The target was putative enoyl-CoA hydratase 1 from Imperialibacter.

Target sequence: MIEITSIKQMEALVGQEIGTSDWLKIDQGMINAFAAATGDHQWIHVDTSRAAASAFGTTIVHGFFLLSLLPRLKAQLVEFKLAAMAINYGSEKIRFLAPVPVNARVRLKTKLLKIEEGTSGIKLFTKNNLELEGSEKDALVAETITLLMA

Starting binder sequence: SATDEQIFDAHLEVFEKRGIELDPSESDYDPEIFSEKEMLGRYAYNLATQGGENDIVEEALEIAKNQ

Predicted structure:
Amino acid sequence: MIEITSIKQMEALVGQEIGTSDWLKIDQGMINAFAAATGDHQWIHVDTSRAAASAFGTTIVHGFFLLSLLPRLKAQLVEFKLAAMAINYGSEKIRFLAPVPVNARVRLKTKLLKIEEGTSGIKLFTKNNLELEGSEKDALVAETITLLMA
Amino acid sequence: SATDEQIFDAHLEVFEKRGIELDPSESDYDPEIFSEKEMLGRYAYNLATQGGENDIVEEALEIAKNQ
């Protein structure tokens, strides 16, 4: 975990990888909970018998569930000690790159792209690659914006 | 089970059969990493699976299973 205490420290990290999280296993219980919360019960995610008989060979994780894991995984990488709040402000680009089968493990790799100072605080733009265990291709890539406020 | 690329290609095939044209410039994938076919396959796959196009997904998965 990196502790960020100053703007100068952040500027030195621009273009650099901030860190890599631990592996997280995504089980069917987690997928079913996301389906229940969102109403997305598409059979590829929740119908284990049908998905097992399909070309996927198993159920697969919702793309938006993968995205929703980013705050949890980023918490392992960085702490912003210069700010009272770190707000999930939004994102610019999100791409879902590969299906993630149930019980697979994923991990986050985050790179600092740029910093924008403004009147409301500091915007941090990061590139986030969600890696899939045993695959050379990422499951997801997302450019997200964190707003740091005093 | 089929490979990821077989699944992506199958989705692109279904889009083509149905006369749905995809613009590769709208995919916004990195062309230094992905060929045009790889971008279009992923684009078709994501549109179908994220858009709830169950009939397209079902047809594509059947094609991929038979490869």

All structures and binding effects described here were inferred by computation rather than measured.

## Variant 1: Asn54→Asp

Asn54, in binder helix 3, formed a hydrogen bond with target Gln42. Predicted affinity after Asn54→Asp stood about level with that of the starting design, which remained the running best. Aspartate kept the bond, and binder Tyr29 gained one to the backbone of target Phe96. Either side chain can accept a hydrogen bond, which may explain the tolerance.

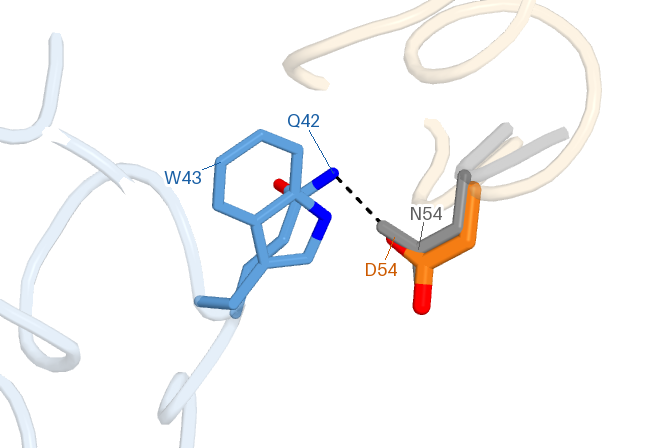
Asn54→Asp, with the old side chain in gray, the new one in orange, and target Gln42 and Trp43 in blue. Only one of the repeated predictions is pictured each time, with dashes for its possible hydrogen bonds; some don't hold up in repeat predictions, and the text doesn't count them.

## Variant 2: Thr49→Val

Thr49, in binder helix 2, rested against target Ile44. When Thr49→Val was made, the design was predicted to bind better and became the running best. Valine kept that contact, and the bond from binder Tyr29 to the target Phe96 backbone appeared again. Replacing a hydroxyl with a methyl probably gave the nonpolar isoleucine a better-matched neighbor of nearly the same shape.

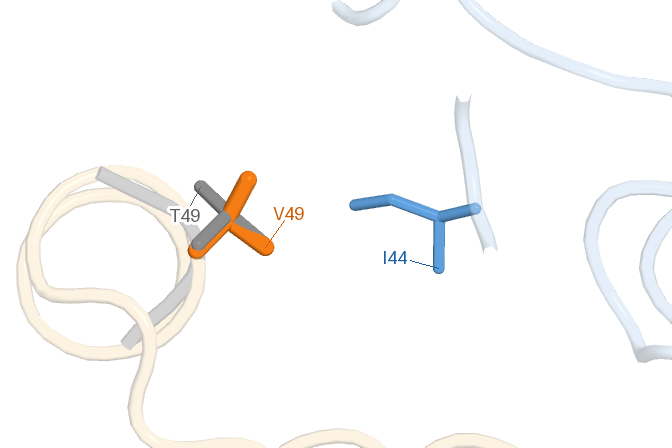
Thr49→Val beside target Ile44.

## Variant 3: Ala2→Glu/Lys65→Gly

Binder Ala2, in the N-terminal loop, shared a backbone hydrogen bond with target Ala55. Lys65, in binder helix 3, touched the same alanine and bonded to the target Ala53 backbone. The variant was predicted to be a far weaker binder than the running best. It could not be placed reliably on the target, leaving no contacts to interpret. Glycine may have loosened the helix, but neither substitution was tested alone.

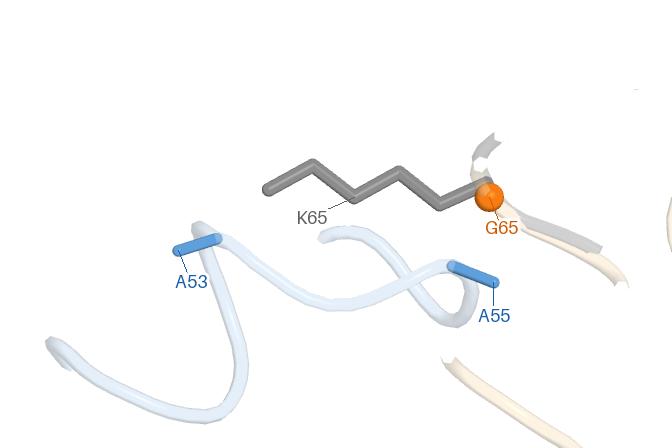
Lys65→Gly with target Ala53 and Ala55.

## Variant 4: Ala2→Met/Asp28→Tyr

Binder Ala2 had its backbone bond to target Ala55, while Asp28, in the binder's long loop, formed salt bridges with target Lys93 and Arg95. In silico, affinity declined relative to the running best. Methionine touched Ala55 without the bond, and tyrosine lay against Arg95 and bonded to it through its backbone. Losing the charge pairing was a plausible cause, though inseparable from the change at position 2.

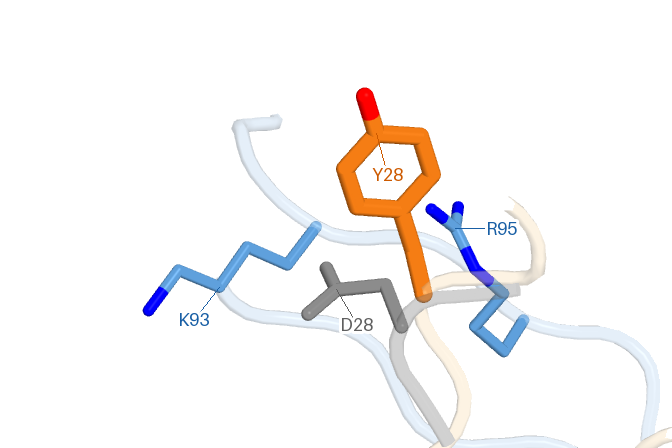
Asp28→Tyr with target Lys93 and Arg95.

## Variant 5: Ser27→Tyr

The backbone of binder loop residue Ser27 hydrogen-bonded to target Arg95. With Ser27→Tyr, predicted binding held roughly steady, and serine was retained. Tyrosine leaned on Arg95 and bonded to the target Phe96 backbone, but binder Asp28 and Tyr29 lost contacts with that arginine, including a salt bridge. Gains and losses may have cancelled.

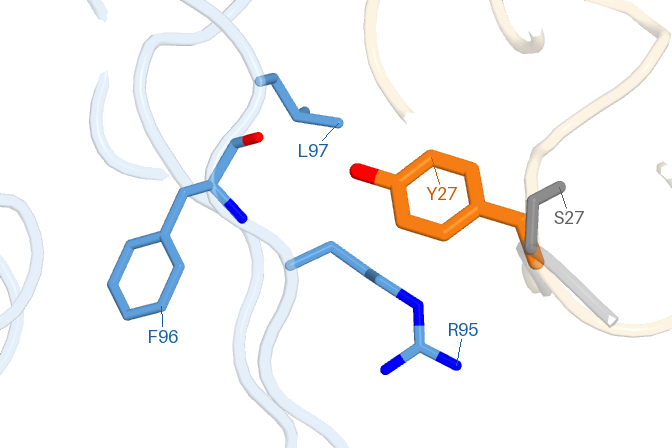
Ser27→Tyr with target Arg95, Phe96 and Leu97.

## Variant 6: Phe34→Met/Gln50→Leu

Binder loop residue Phe34 contacted target Leu97 and Lys137, and Gln50, in binder helix 2, contacted target Phe96. Computed affinity after both substitutions stood far below that of the running best. Leucine still met Phe96, but methionine found no lasting partner, and binder Ser27 and Tyr29 lost their hydrogen bonds to the target. Removing the ring may have unseated the loop, although leucine could also have contributed.

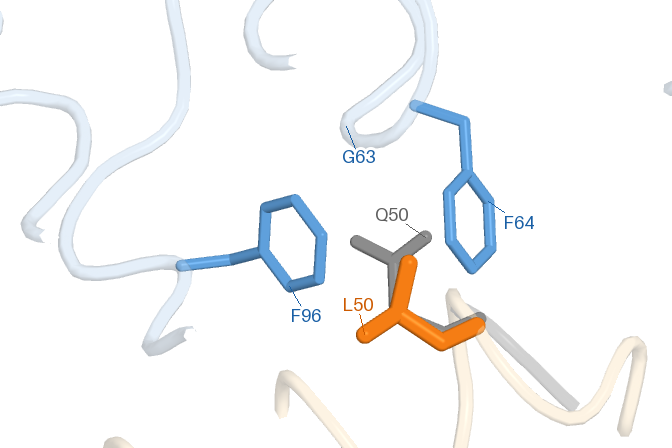
Gln50→Leu with target Gly63, Phe64 and Phe96.

## Variant 7: Phe34→Trp/Glu38→Asp

Binder Phe34 lay against target Leu97 and Lys137, and Glu38, in binder helix 2, formed a salt bridge with that lysine. Once both were substituted, the design was expected to bind worse than the running best. Tryptophan kept only the lysine contact, and aspartate made no stable contact. The larger ring may have fitted poorly, the shorter acid may have fallen out of reach, or both.

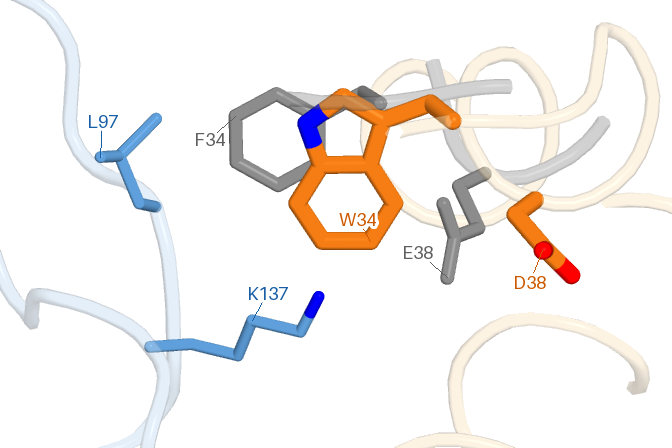
Phe34→Trp/Glu38→Asp with target Leu97 and Lys137.

## Variant 8: Tyr45→Glu/Leu61→Val

Tyr45, in binder helix 2, pressed against target Phe56, while Leu61, in binder helix 3, nestled among target Trp43, Ala55 and Phe56. This variant was modelled as a much weaker binder than the running best, and no dependable binding arrangement emerged. Trading a ring for a charge while shortening the leucine probably stripped nonpolar cover from Phe56.

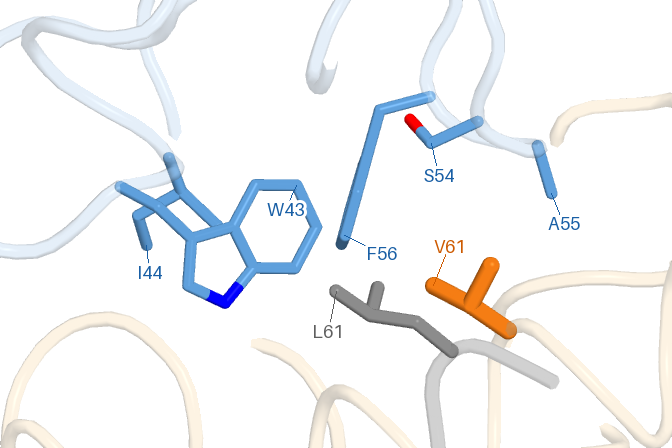
Leu61→Val with target Trp43, Ile44, Ser54, Ala55 and Phe56.

## Variant 9: His11→Phe/Val57→Ile

His11, in binder helix 1, had no persistent target contact, and Val57, in binder helix 3, only grazed target Gln42 and Ile44. In silico, affinity improved over the running best, and both substitutions were carried forward. Phenylalanine likewise had no lasting partner on the target, while isoleucine additionally brushed target Trp43. Binder Asn54 switched its hydrogen bond from Gln42 to Trp43, and binder Glu58 lost contact with that tryptophan. These small shifts did not clearly explain the gain; better packing within the binder was one possibility.

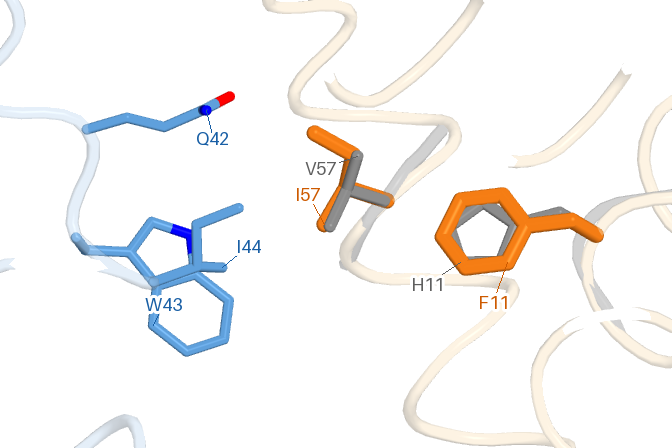
His11→Phe/Val57→Ile with target Gln42, Trp43 and Ile44.

## Variant 10: Glu26→Asp

Binder loop residue Glu26 did not consistently touch the target. With Glu26→Asp, modelled binding was essentially unchanged, and the running best stayed. Aspartate only skimmed target Arg95, suggesting that the acid's length mattered little at this peripheral position.

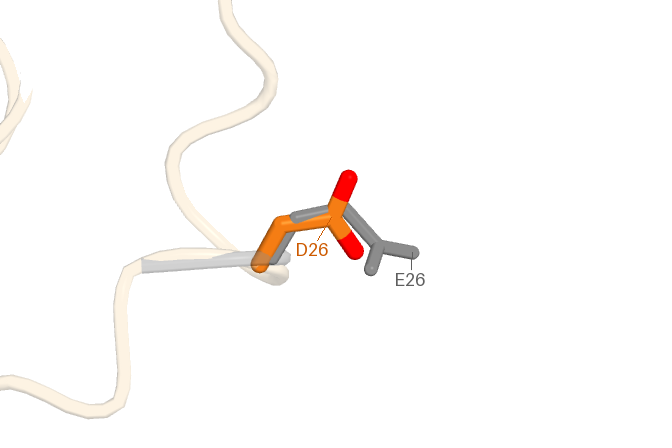
Glu26→Asp, with no target residue near enough to be drawn.

## Variant 11: Lys65→Leu

Binder Lys65 touched target Ala55 and bonded to the target Ala53 backbone. Predicted affinity after Lys65→Leu stood about level with that of the running best, so lysine was kept. Leucine preserved only the Ala55 contact, suggesting that a helix-friendly side chain could do without the hydrogen bond.

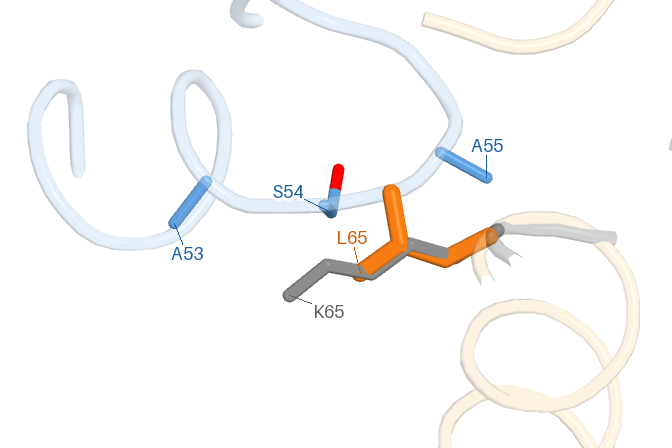
Lys65→Leu with target Ala53, Ser54 and Ala55.

## Variant 12: Ser27→His/Arg42→Ile

Binder Ser27 bonded through its backbone to target Arg95, and Arg42, in binder helix 2, bonded to the target Leu97 backbone. When both substitutions were made, the design was predicted to bind about as well as the running best, and it was not adopted. Histidine touched and hydrogen-bonded to Arg95, and isoleucine settled against Leu97. Binder Asp28 exchanged its salt bridge with Arg95 for one with target Lys93, so contacts seemed mainly to have been redistributed.

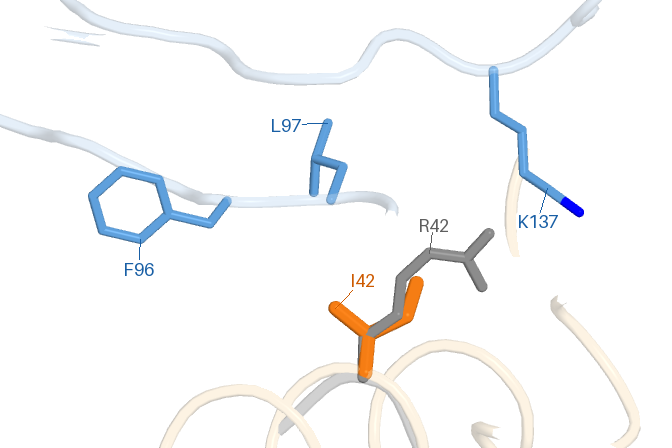
Arg42→Ile with target Phe96, Leu97 and Lys137.

## Variant 13: Ile33→Tyr/Arg42→Tyr

The backbone of binder loop residue Ile33 bonded to target Lys137, and binder Arg42 bonded to the target Leu97 backbone. The variant was computed to be a weaker binder than the running best. Yet binder Tyr33 reached target Leu97, Asn129 and Val141, and binder Tyr42 engaged target Phe96 and Leu97. Binder Ser27 and Tyr29 lost their hydrogen bonds to the target, so the added rings may have displaced the loop.

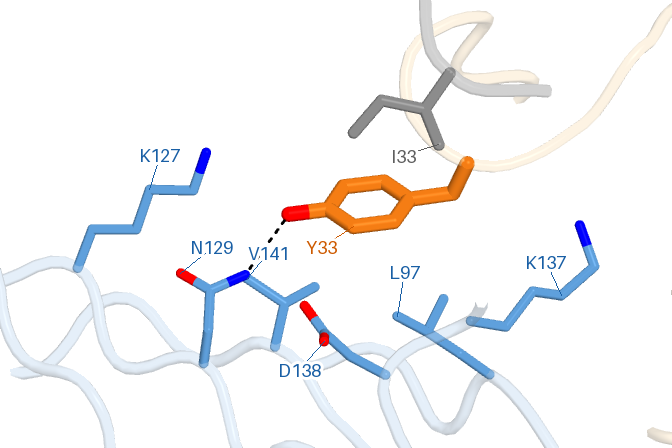
Ile33→Tyr with target Leu97, Lys127, Asn129, Lys137, Asp138 and Val141.

## Variant 14: Asp4→Ile/Tyr29→Val

Asp4, in binder helix 1, touched target Pro99. Binder loop residue Tyr29 lay across target Arg95 and Leu97 and bonded to the target Phe96 backbone. In silico, affinity fell relative to the running best. Isoleucine kept the proline contact, but valine reached only Arg95, and binder Ser27 lost its bond to that arginine. Losing tyrosine's reach and hydroxyl was a plausible cause, though it was not isolated.

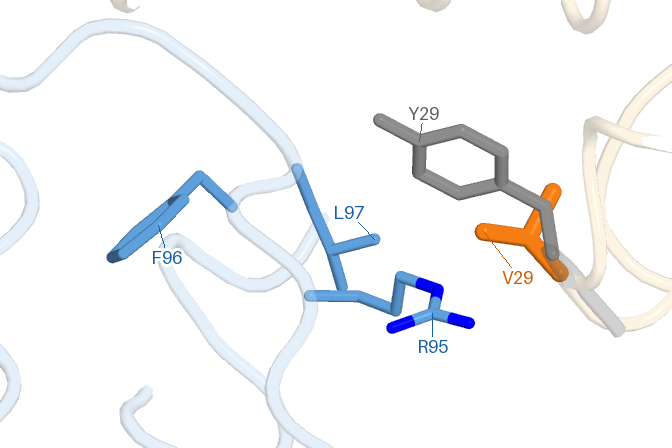
Tyr29→Val with target Arg95, Phe96 and Leu97.

## Variant 15: Ser1→Asn/Tyr45→Glu

The binder's N-terminal Ser1 lightly brushed target Ala55, Phe56 and Gly57, while binder Tyr45 spanned target Phe56 and Pro99. With these substitutions, predicted binding weakened sharply relative to the running best. Asparagine stayed marginal, glutamate lost Phe56, and binder Asp4 and Phe8 lost Pro99. As in variant 8, an acid seemed ill suited to this nonpolar patch, although Tyr45→Glu came with a second substitution both times.

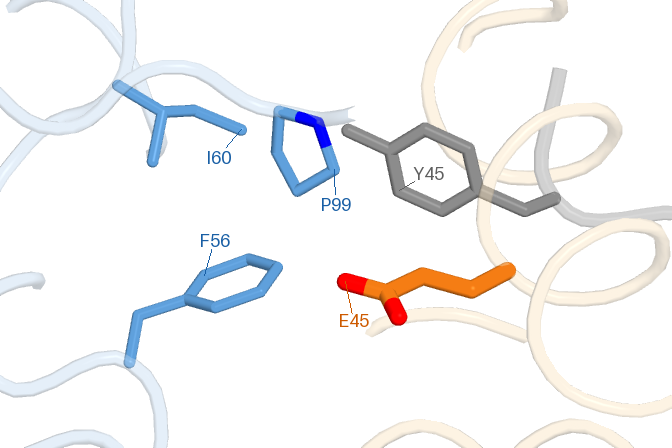
Tyr45→Glu with target Phe56, Ile60 and Pro99.

## Variant 16: Ala64→Glu

Ala64, in binder helix 3, made only glancing contact with target Ala55. Modelled affinity after Ala64→Glu stood far below that of the running best. Glutamate pressed against Ala55, while binder Asn54 lost its bond to target Trp43, and binder Ser27 and Tyr29 lost contacts with target Arg95. A larger, charged side chain in a tight spot probably shifted the whole binder.

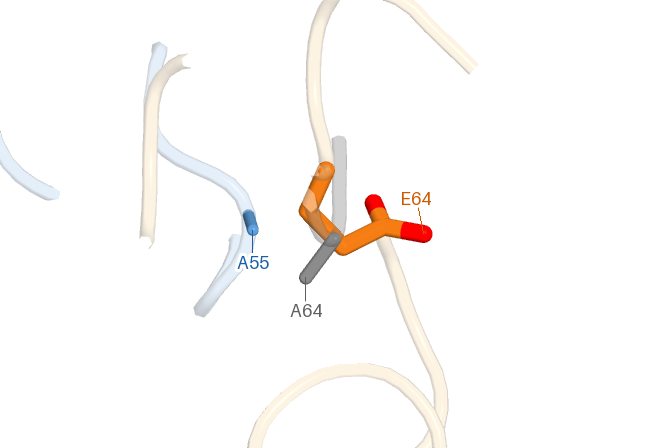
Ala64→Glu beside target Ala55.

## Variant 17: Ser27→Ala/Arg42→Ile

Binder Ser27 and Arg42 hydrogen-bonded to target Arg95 and the target Leu97 backbone, respectively. When both were substituted, the design was predicted to bind better and became the running best. Alanine had no lasting target contact, and isoleucine only grazed target Phe96 and Leu97. Binder Asp28 added a salt bridge to target Lys93 and a backbone bond to Arg95, while binder Tyr29 lost its bond to Phe96. Variant 12 differed only in having histidine at position 27, so alanine suited this pairing better, perhaps by leaving Asp28 room for both salt bridges.

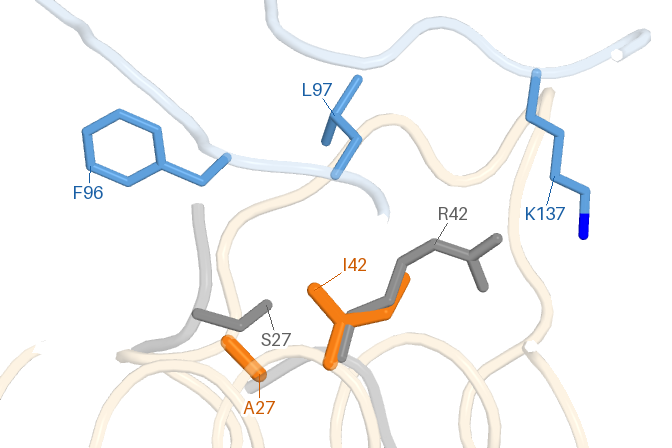
Ser27→Ala/Arg42→Ile with target Phe96, Leu97 and Lys137.

## Final design

The overall best was variant 17, carrying His11→Phe/Ser27→Ala/Arg42→Ile/Thr49→Val/Val57→Ile. Its interface was modelled with confidence, and it was predicted to bind far better than the starting design.

Final binder sequence: SATDEQIFDAFLEVFEKRGIELDPSEADYDPEIFSEKEMLGIYAYNLAVQGGENDIIEEALEIAKNQ

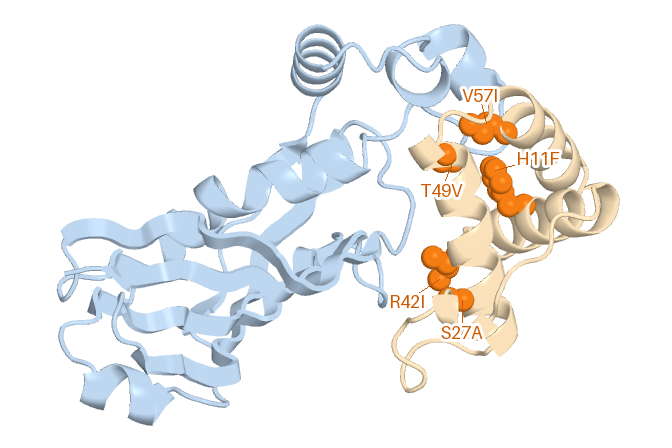
The final complex, with the target in pale blue, the binder in pale orange, and side chains that differ from the start as orange spheres.

## What the predictions favored

The predictions favored nonpolar cover for target Trp43, Ile44, Ala55, Phe56 and Pro99, supplied by binder Ile7, Phe8, Tyr45, Val49 and Leu61. Valine at 49 was the only gain traced to a single substitution. Larger hydrophobic residues at binder positions 11 and 57 helped as a pair, as did alanine at 27 with isoleucine at 42.

Around that patch, the favored design matched target bases with binder acids: Asp28 with target Lys93 and Arg95, Glu38 with target Lys137, and Glu58 with target Arg50. The rings of binder Tyr29 and Phe34 covered target Leu97, while binder Asn46 and Asn54 hydrogen-bonded to the target's Phe96 backbone and Trp43, respectively.

The clearest thing to avoid was glutamate at binder position 64. Paired substitutions also argued, less directly, against an acid at 45, against shortening Tyr29, Glu38 or Leu61, against glycine at 65, and against replacing Ala2, Asp28 or Phe34. Bulky additions that made new contacts at the expense of the binder loop's hold on target Arg95 brought no predicted benefit.